The target is the ribosomal silencing factor RsfS from Planctomycetota. Its binding site is a stretch of β-sheet with exposed aromatic and aliphatic side chains, bordered by loops and a tyrosine-rich helical region and dotted with acidic residues.

Target sequence: MTSKQNTKAKQFALGVAKLARERHCTDIVVMDLTGISPATDYFVIATGTSDRQMRALADEICQDAKKQGAQRFGRAGYEQARWILLDFVEVVIHIFDTEYRDYYDLELLWGDAERLTIDY

The starting design is a 64-residue minibinder that engages this site with two helices: MTRKEKFLLNIIEKLQYKINMYEGLAEKVKNGGLKSDRSKKLYERFKAKAIFTLIIKKKYEAKL

The two are predicted to dock like this:
């Protein structure tokens, strides 16, 4: 039961990373937090290039999640588009502008987490 | 106030917003009665998300 749910979340996270790359985000990372964090299973972290691109990507992610039956529970920062958070419980997506990406060190806080290989 | 301090305060404000979001989500699940294993797990997940976000906020506050 748990591994089947984890596999679905993993594929969703990897699909989001592929979409972010297709939409020209940079510095895309997928972190596997299973067994490390009780809060979530995967982070997807990407750097966007403009507020319009970041909002459009967030919209597309939500559309793709809906097609897969994944409910979005949280969204923050969408209007200002400096740091957009999309929370699907098992997967949390962070879209940063360049300034916020450089200053916000999520990757350092979870330094022991496995980085998944993204097959573009 | 320095540019670095202004930016740290902005990050801290955004982290506080996210803490409040997760606490609100947890409260909504709790008010639904926690009748299923799924609702109990969601509640625990949202509480954990709030706690971890608070830990991150405290790290940035320490840089001030």
């Amino acid at each position: 039961m748990t591994s089947k749910q984890n596999t679905k979340a993993k594929q969703f996270a990897l699909g989001v990373a592929k979409l972010a790359r297709e939409r020209h985000c940079t510095d895309i990372v997928v972190m596997d937090l299973t067994g490390i964090s009780p809060a979530t299973d995967y982070f997807v972290i990407a750097t966007g290039t403009s507020d319009r691109q970041m909002r459009a990507l967030a919209d597309e992610i939500c559309q793709d999640a809906k097609k897969q039956g994944a409910q979005r529970f949280g969204r923050a920062g969408y209007e200002q588009a400096r740091w957009i958070l999309l929370d699907f419980v098992e997967v949390v997506i962070h879209i940063f502008d360049t300034e916020y990406r450089d200053y916000y060190d999520l990757e350092l806080l979870w330094g022991d987490a496995e980085r998944l290989t993204i097959d573009y | 106030m320095t540019r670095k301090e202004k930016f740290l305060l902005n990050i801290i404000e955004k982290l506080q917003y996210k803490i409040n979001m997760y606490e609100g989500l947890a409260e909504k699940v709790k008010n639904g009665g926690l009748k299923s294993d799924r609702s109990k797990k969601l509640y625990e997940r949202f509480k954990a998300k709030a706690i971890f976000t608070l830990i991150i906020k405290k790290k940035y506050e320490a840089k001030l």

All structures and binding outcomes here are predictions, with no experimental measurements behind them. Each trial places substitutions in the running best, initially the starting design. Substituted residues always belong to the binder, and their contact partners to the target.

The first trial combines Tyr17Ala and Lys49Met. Tyr17, in helix 1, rests on target Ala76. Lys49, in helix 2, forms a salt bridge with target Asp87 and hydrogen bonds to the backbone of Ala39 and Val89. Predicted affinity for this variant drops sharply. No reliable binding mode emerges. Methionine can replace neither the charge nor the hydrogen-bond donors of lysine, a plausible cause, although losing the tyrosine ring may also contribute.

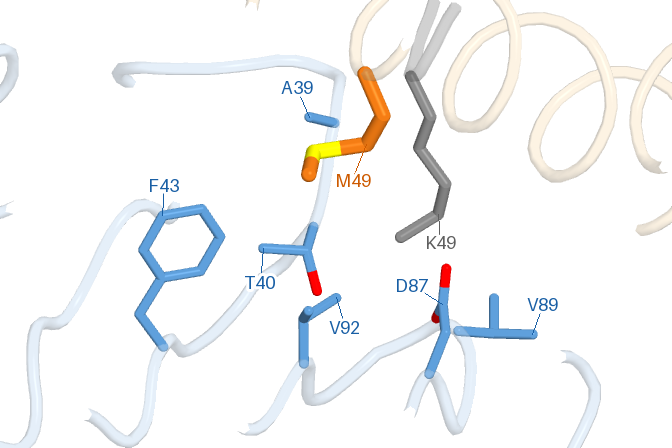
Lys49Met near target Ala39, Asp87 and Val89, with the old side chain gray, the new one orange and target residues blue. The close-ups each come from a single predicted structure, whose polar contacts are dashed; the description keeps to bonds found in a majority of the models.

The next trial makes Leu42Val and Tyr60Met in helix 2. Leu42 lies against target Phe73 and Val89, while Tyr60 contacts Tyr104 and hydrogen bonds to the backbone of Tyr103 and Asp105. Introduced into the binder, the pair gives a greatly improved computed affinity and is carried forward. Val42 keeps both hydrophobic partners, Met60 only grazes target Tyr103, and binder Arg38 gains a salt bridge with Glu90. That bridge may help, but neither substitution can be credited alone.

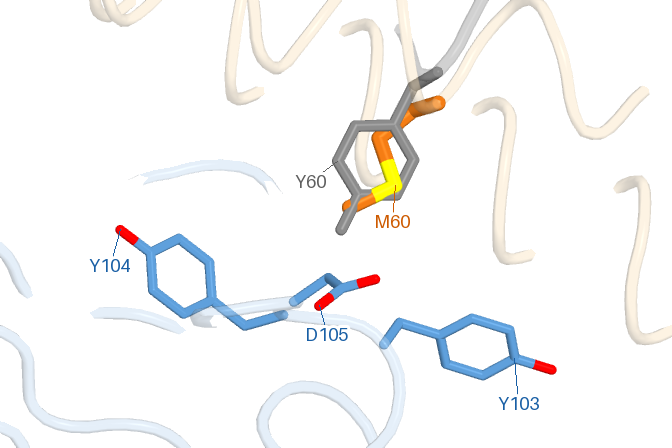
Tyr60Met beside target Tyr103, Tyr104 and Asp105.

Lys41Glu reverses the charge of a helix 2 residue that touches target Met1. The prediction flags this variant as probably much looser than the running best. Glu41 sits near the like-charged target Glu90. Binder Lys14 loses contact with Trp83, and binder Arg45 with Thr40 and Val89, although binder Ile11 gains Tyr104. Repulsion and lost packing may both matter in this particular sequence.

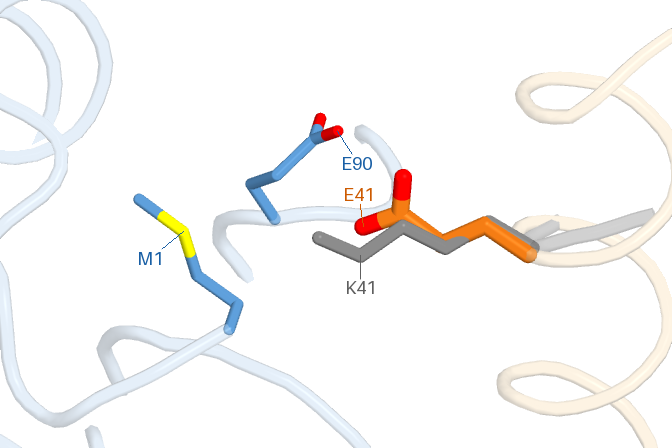
Lys41Glu with target Met1 and Glu90.

Arg3His, Lys49Arg and Lys63Glu are tested together. Arg3 pairs with target Glu99, Lys49 engages Asp87 and the nearby backbone, and Lys63 brushes Tyr103. With these introduced, the computed verdict for binding is severe impairment. The binder cannot be placed with confidence. Arginine preserves the charge at position 49, but its broader head may fit poorly there; losing the Arg3 salt bridge is another possible cause.

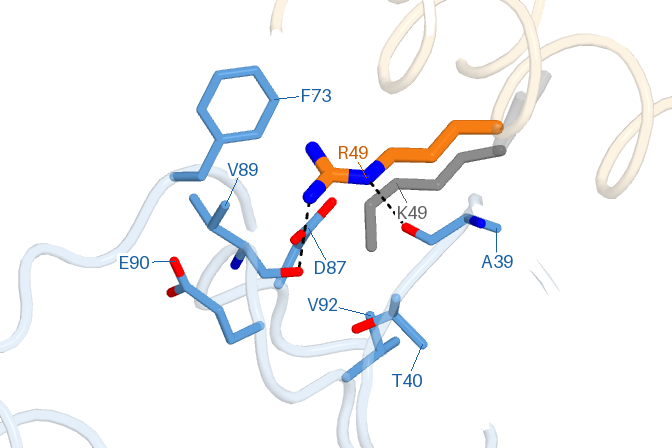
Lys49Arg among target Ala39, Asp87, Val89 and Glu90.

Phe46Lys changes a helix 2 ring that sits against target Phe73 and Val89. For this variant, the predicted strength of binding shrinks greatly, and no dependable complex forms in the model. The likely reason is that a flexible, charged side chain is poorly suited to covering a hydrophobic patch.

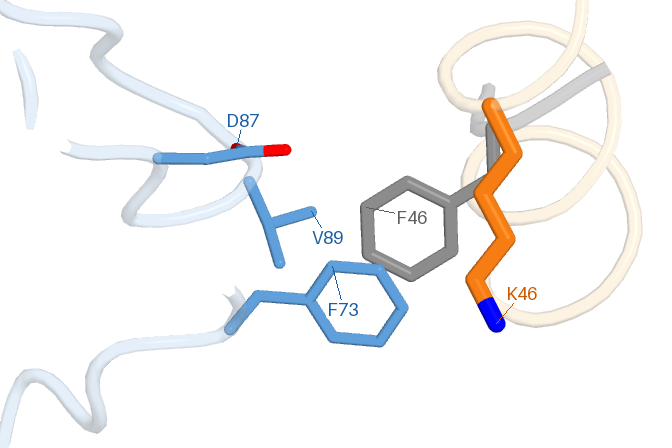
Phe46Lys near target Phe73, Asp87 and Val89.

Phe7Ile and Ile56Ala alter one position in each helix. Phe7 contacts target Glu99, Tyr100 and Tyr103, whereas Ile56 has no consistent partner in the running best. The double mutant is expected to bind far less avidly. Ile7 keeps the same partners and Ala56 still has none. Elsewhere, binder Arg45 loses Val89, while binder Ile11, Lys59 and Lys63 gain contacts. These shifts do not readily explain so large a decline.

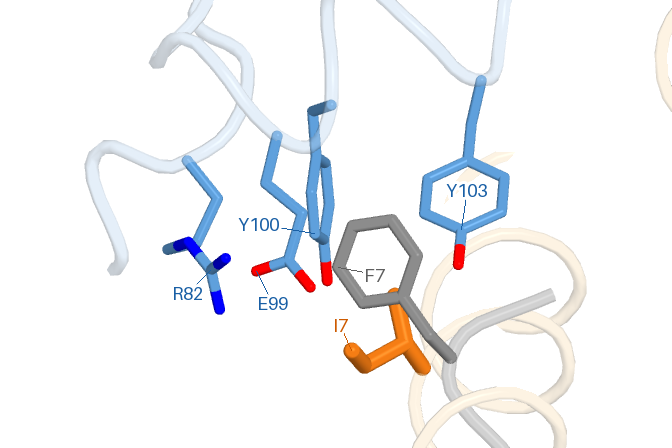
Phe7Ile beside target Glu99, Tyr100 and Tyr103.

Lys4Arg and Phe7Tyr both lie early in helix 1, where Lys4 skims target Tyr103 and Phe7 meets Glu99, Tyr100 and Tyr103. Predicted affinity for the variant goes down. Arg4 remains peripheral, and Tyr7 keeps the ring's contacts while adding a hydrogen bond to Glu99. Binder Asn10, however, loses its hydrogen bond to Tyr100, so accommodating the new hydroxyl may disturb the neighboring fit.

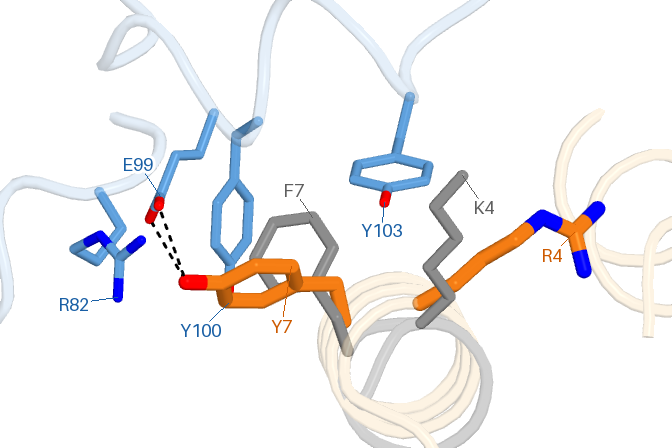
Phe7Tyr and Lys4Arg with target Glu99, Tyr100 and Tyr103.

Lys18Trp replaces a helix 1 residue lying across Ala76, Trp83 and Leu85 of the target sheet. In the binder, this substitution gives a badly compromised computed affinity. Trp18 retains those partners and helix 2 gains some packing, but binder Ile11, Tyr17 and Lys41 lose contact with Tyr103, Ala76 and Met1, respectively. The bulky indole may force the binder to sit differently.

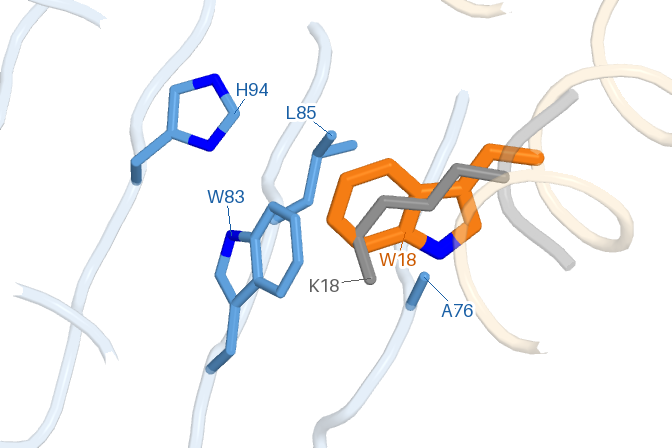
Lys18Trp over target Ala76, Trp83 and Leu85.

Lys18Glu changes the same lysine, again starting from its contacts with target Ala76, Trp83 and Leu85. This variant is flagged in the prediction as probably much tighter, and it becomes the running best. Glu18 touches only Leu85. Binder Lys14 now reaches Ala76 and hydrogen bonds to the Trp83 backbone, and binder Ile56 meets Tyr104, although the hydrogen bond from binder Asn10 to Tyr100 is lost. A shorter, acidic residue one helical turn from Lys14 may help position that lysine against the sheet.

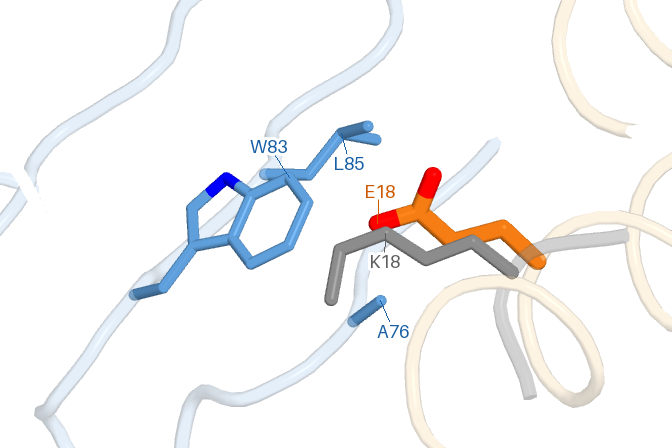
Lys18Glu over target Ala76, Trp83 and Leu85.

Arg38Leu and Lys49Tyr replace two basic residues in helix 2. Arg38 pairs with target Glu90, and Lys49 with Asp87, besides bonding to the loop backbone. If both are introduced, the predicted result is major impairment of binding. No trustworthy arrangement of the complex is found. Removing both salt bridges probably contributes, and a tyrosine ring may not fit the space that lysine occupies.

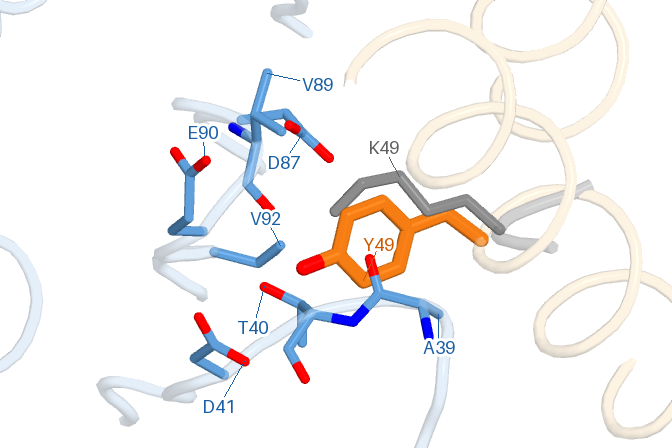
Lys49Tyr, laid onto the earlier design's pose, near target Ala39, Asp87 and Val89.

Another trial combines Phe7Ile, Lys41Glu and Val42Leu. Phe7 rests on target Glu99, Tyr100 and Tyr103, Lys41 now lacks a stable partner, and Val42 touches only Val89. For this variant, the modelled strength of binding grows, and all three substitutions are kept. Ile7 holds the same partners, Leu42 reaches Phe73 as well as Val89, and binder Asn10 regains its bond to Tyr100. Better packing may outweigh the like charges now close together, binder Glu41 with target Glu90 and binder Arg3 with target Arg82. Phe7Ile and Lys41Glu both appear in earlier rejected variants, so their effects may depend on the surrounding sequence.

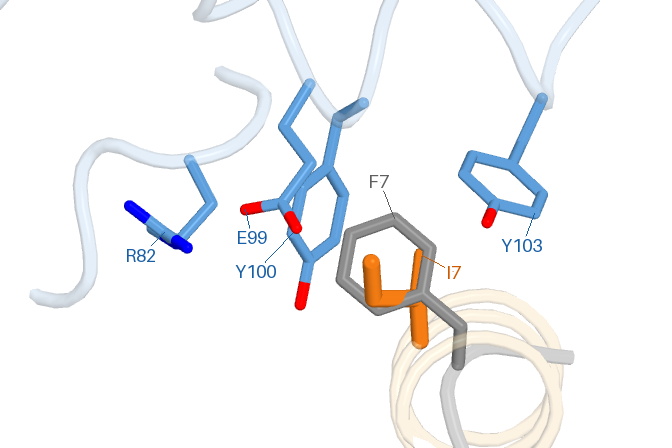
Phe7Ile with target Arg82, Glu99, Tyr100 and Tyr103.

Lys4Leu, Tyr22Arg and Leu25Val span helix 1. Lys4 contacts target Tyr103, Tyr22 lies against and hydrogen bonds to Asp87, and Leu25 meets Phe73. The triple mutant is expected to bind much less avidly than the running best. Its position on the target is uncertain. Arginine may be unable to reproduce the tyrosine's geometry despite a complementary charge, and valine may fall short of Phe73.

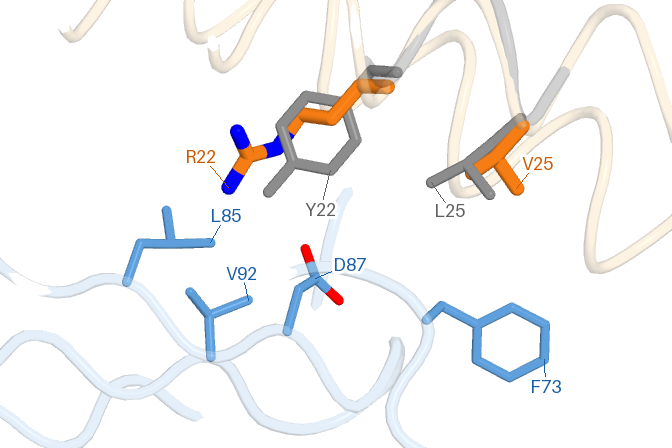
Tyr22Arg and Leu25Val, superimposed on the earlier design's pose, near target Phe73 and Asp87.

Ile7Phe, Ile11Phe and Tyr22Lys also fall in helix 1. Ile7 touches target Glu99, Tyr100 and Tyr103, Ile11 sits against Trp83 and Tyr100, and Tyr22 bonds to Asp87. Predicted affinity for the variant falls steeply, and no convincing complex is obtained. Crowding at position 11 is possible. The loss of Tyr22, shared with the preceding trial, is also suspect, though neither trial isolates it.

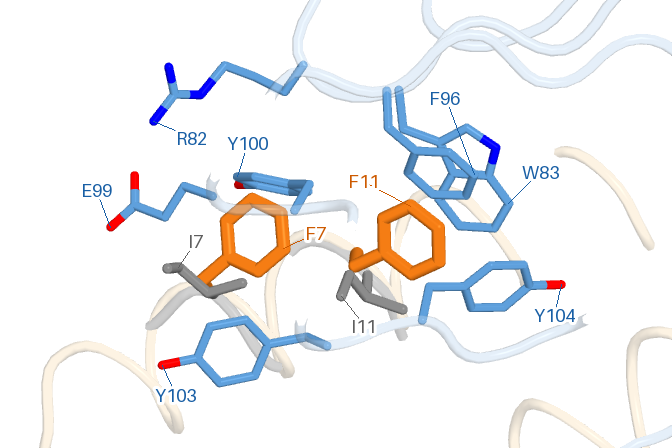
Ile7Phe and Ile11Phe, laid onto the earlier design's pose, among target Trp83, Tyr100 and Tyr103.

Asn10Glu and Lys14Gln exchange polar residues in helix 1. Asn10 hydrogen bonds to target Tyr100, while Lys14 contacts Ala76 and Trp83 and bonds to the latter's backbone. Introduced together, they leave computed affinity about conserved, and the running best is unchanged. Both new side chains reproduce the old contacts, suggesting that hydrogen bonding and reach matter more here than charge.

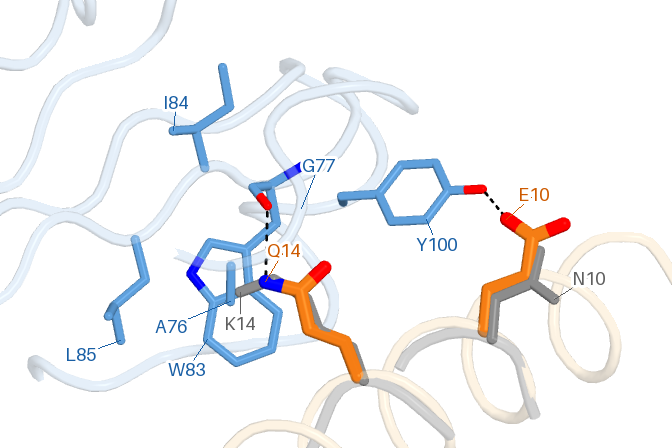
Lys14Gln and Asn10Glu with target Ala76, Trp83 and Tyr100.

Arg45Val replaces the helix 2 residue that forms a salt bridge with target Asp41. The prediction marks the variant as probably far looser than the running best, with no well-defined binding mode. Valine has neither the length nor the charge to engage Asp41, and its β-branching may also destabilize the helix.

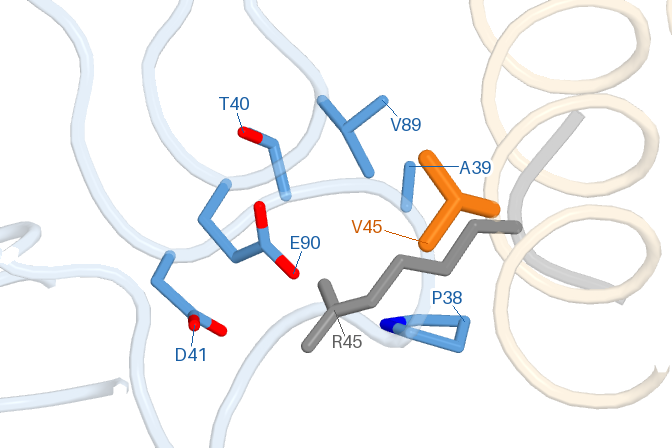
Arg45Val, superimposed on the earlier design's pose, near target Pro38, Asp41 and Val89.

Lys14Gln is then combined with Ala48Met and Phe52Leu. Lys14 engages target Ala76 and Trp83, Ala48 lies against Pro38 and Ala39, and Phe52 rests on Trp110. With all three introduced, the computed verdict for binding is essentially no change, and they are not retained. Gln14 and Met48 keep their predecessors' partners, while Leu52 only skims Ser37, Ala39 and Trp110. Binder Arg45 takes over the bond to the Ala39 backbone from binder Lys49. This edge may be tolerant, or gains and losses may cancel.

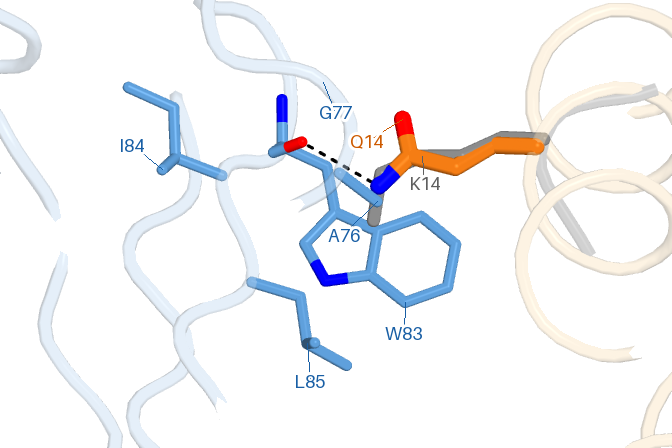
Lys14Gln beside target Ala76, Gly77 and Trp83.

The best design overall comes from the Phe7Ile, Lys41Glu and Val42Leu trial. It differs from the start by Phe7Ile, Lys18Glu, Lys41Glu and Tyr60Met, with position 42 back to leucine. Its interface is confidently modelled, and it is predicted to bind far better than the starting design.

Final sequence: MTRKEKILLNIIEKLQYEINMYEGLAEKVKNGGLKSDRSKELYERFKAKAIFTLIIKKKMEAKL

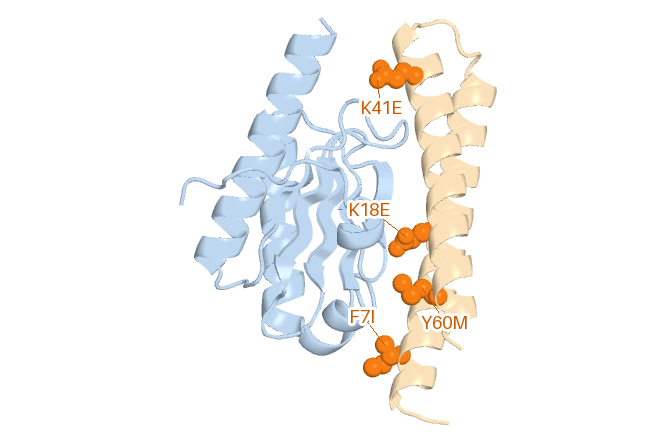
The final complex, with the target pale blue, the binder pale orange and side chains that differ from the start as orange spheres.

The predictions favor a binder that covers the target's hydrophobic patches and meets the adjacent aspartates with well-placed polar groups. Single substitutions support an aromatic residue at binder position 46, against target Phe73 and Val89, and a long basic residue at 45, facing Asp41. Combined substitutions suggest keeping binder Lys49 and Tyr22 at target Asp87. Binder leucines 25 and 42 add to the cover over Phe73, and isoleucines 7 and 11 meet the aromatic cluster around target Tyr100.

At binder position 18, glutamate is favored over lysine, and tryptophan is strongly disfavored. Positions 10 and 14 appear to need hydrogen-bonding side chains more than a particular charge, while 48, 52 and 60 allow some variation. The predictions argue against putting charge at 46, removing it from 45, or replacing the binder residues that meet target Asp87, even with side chains whose charge looks suitable.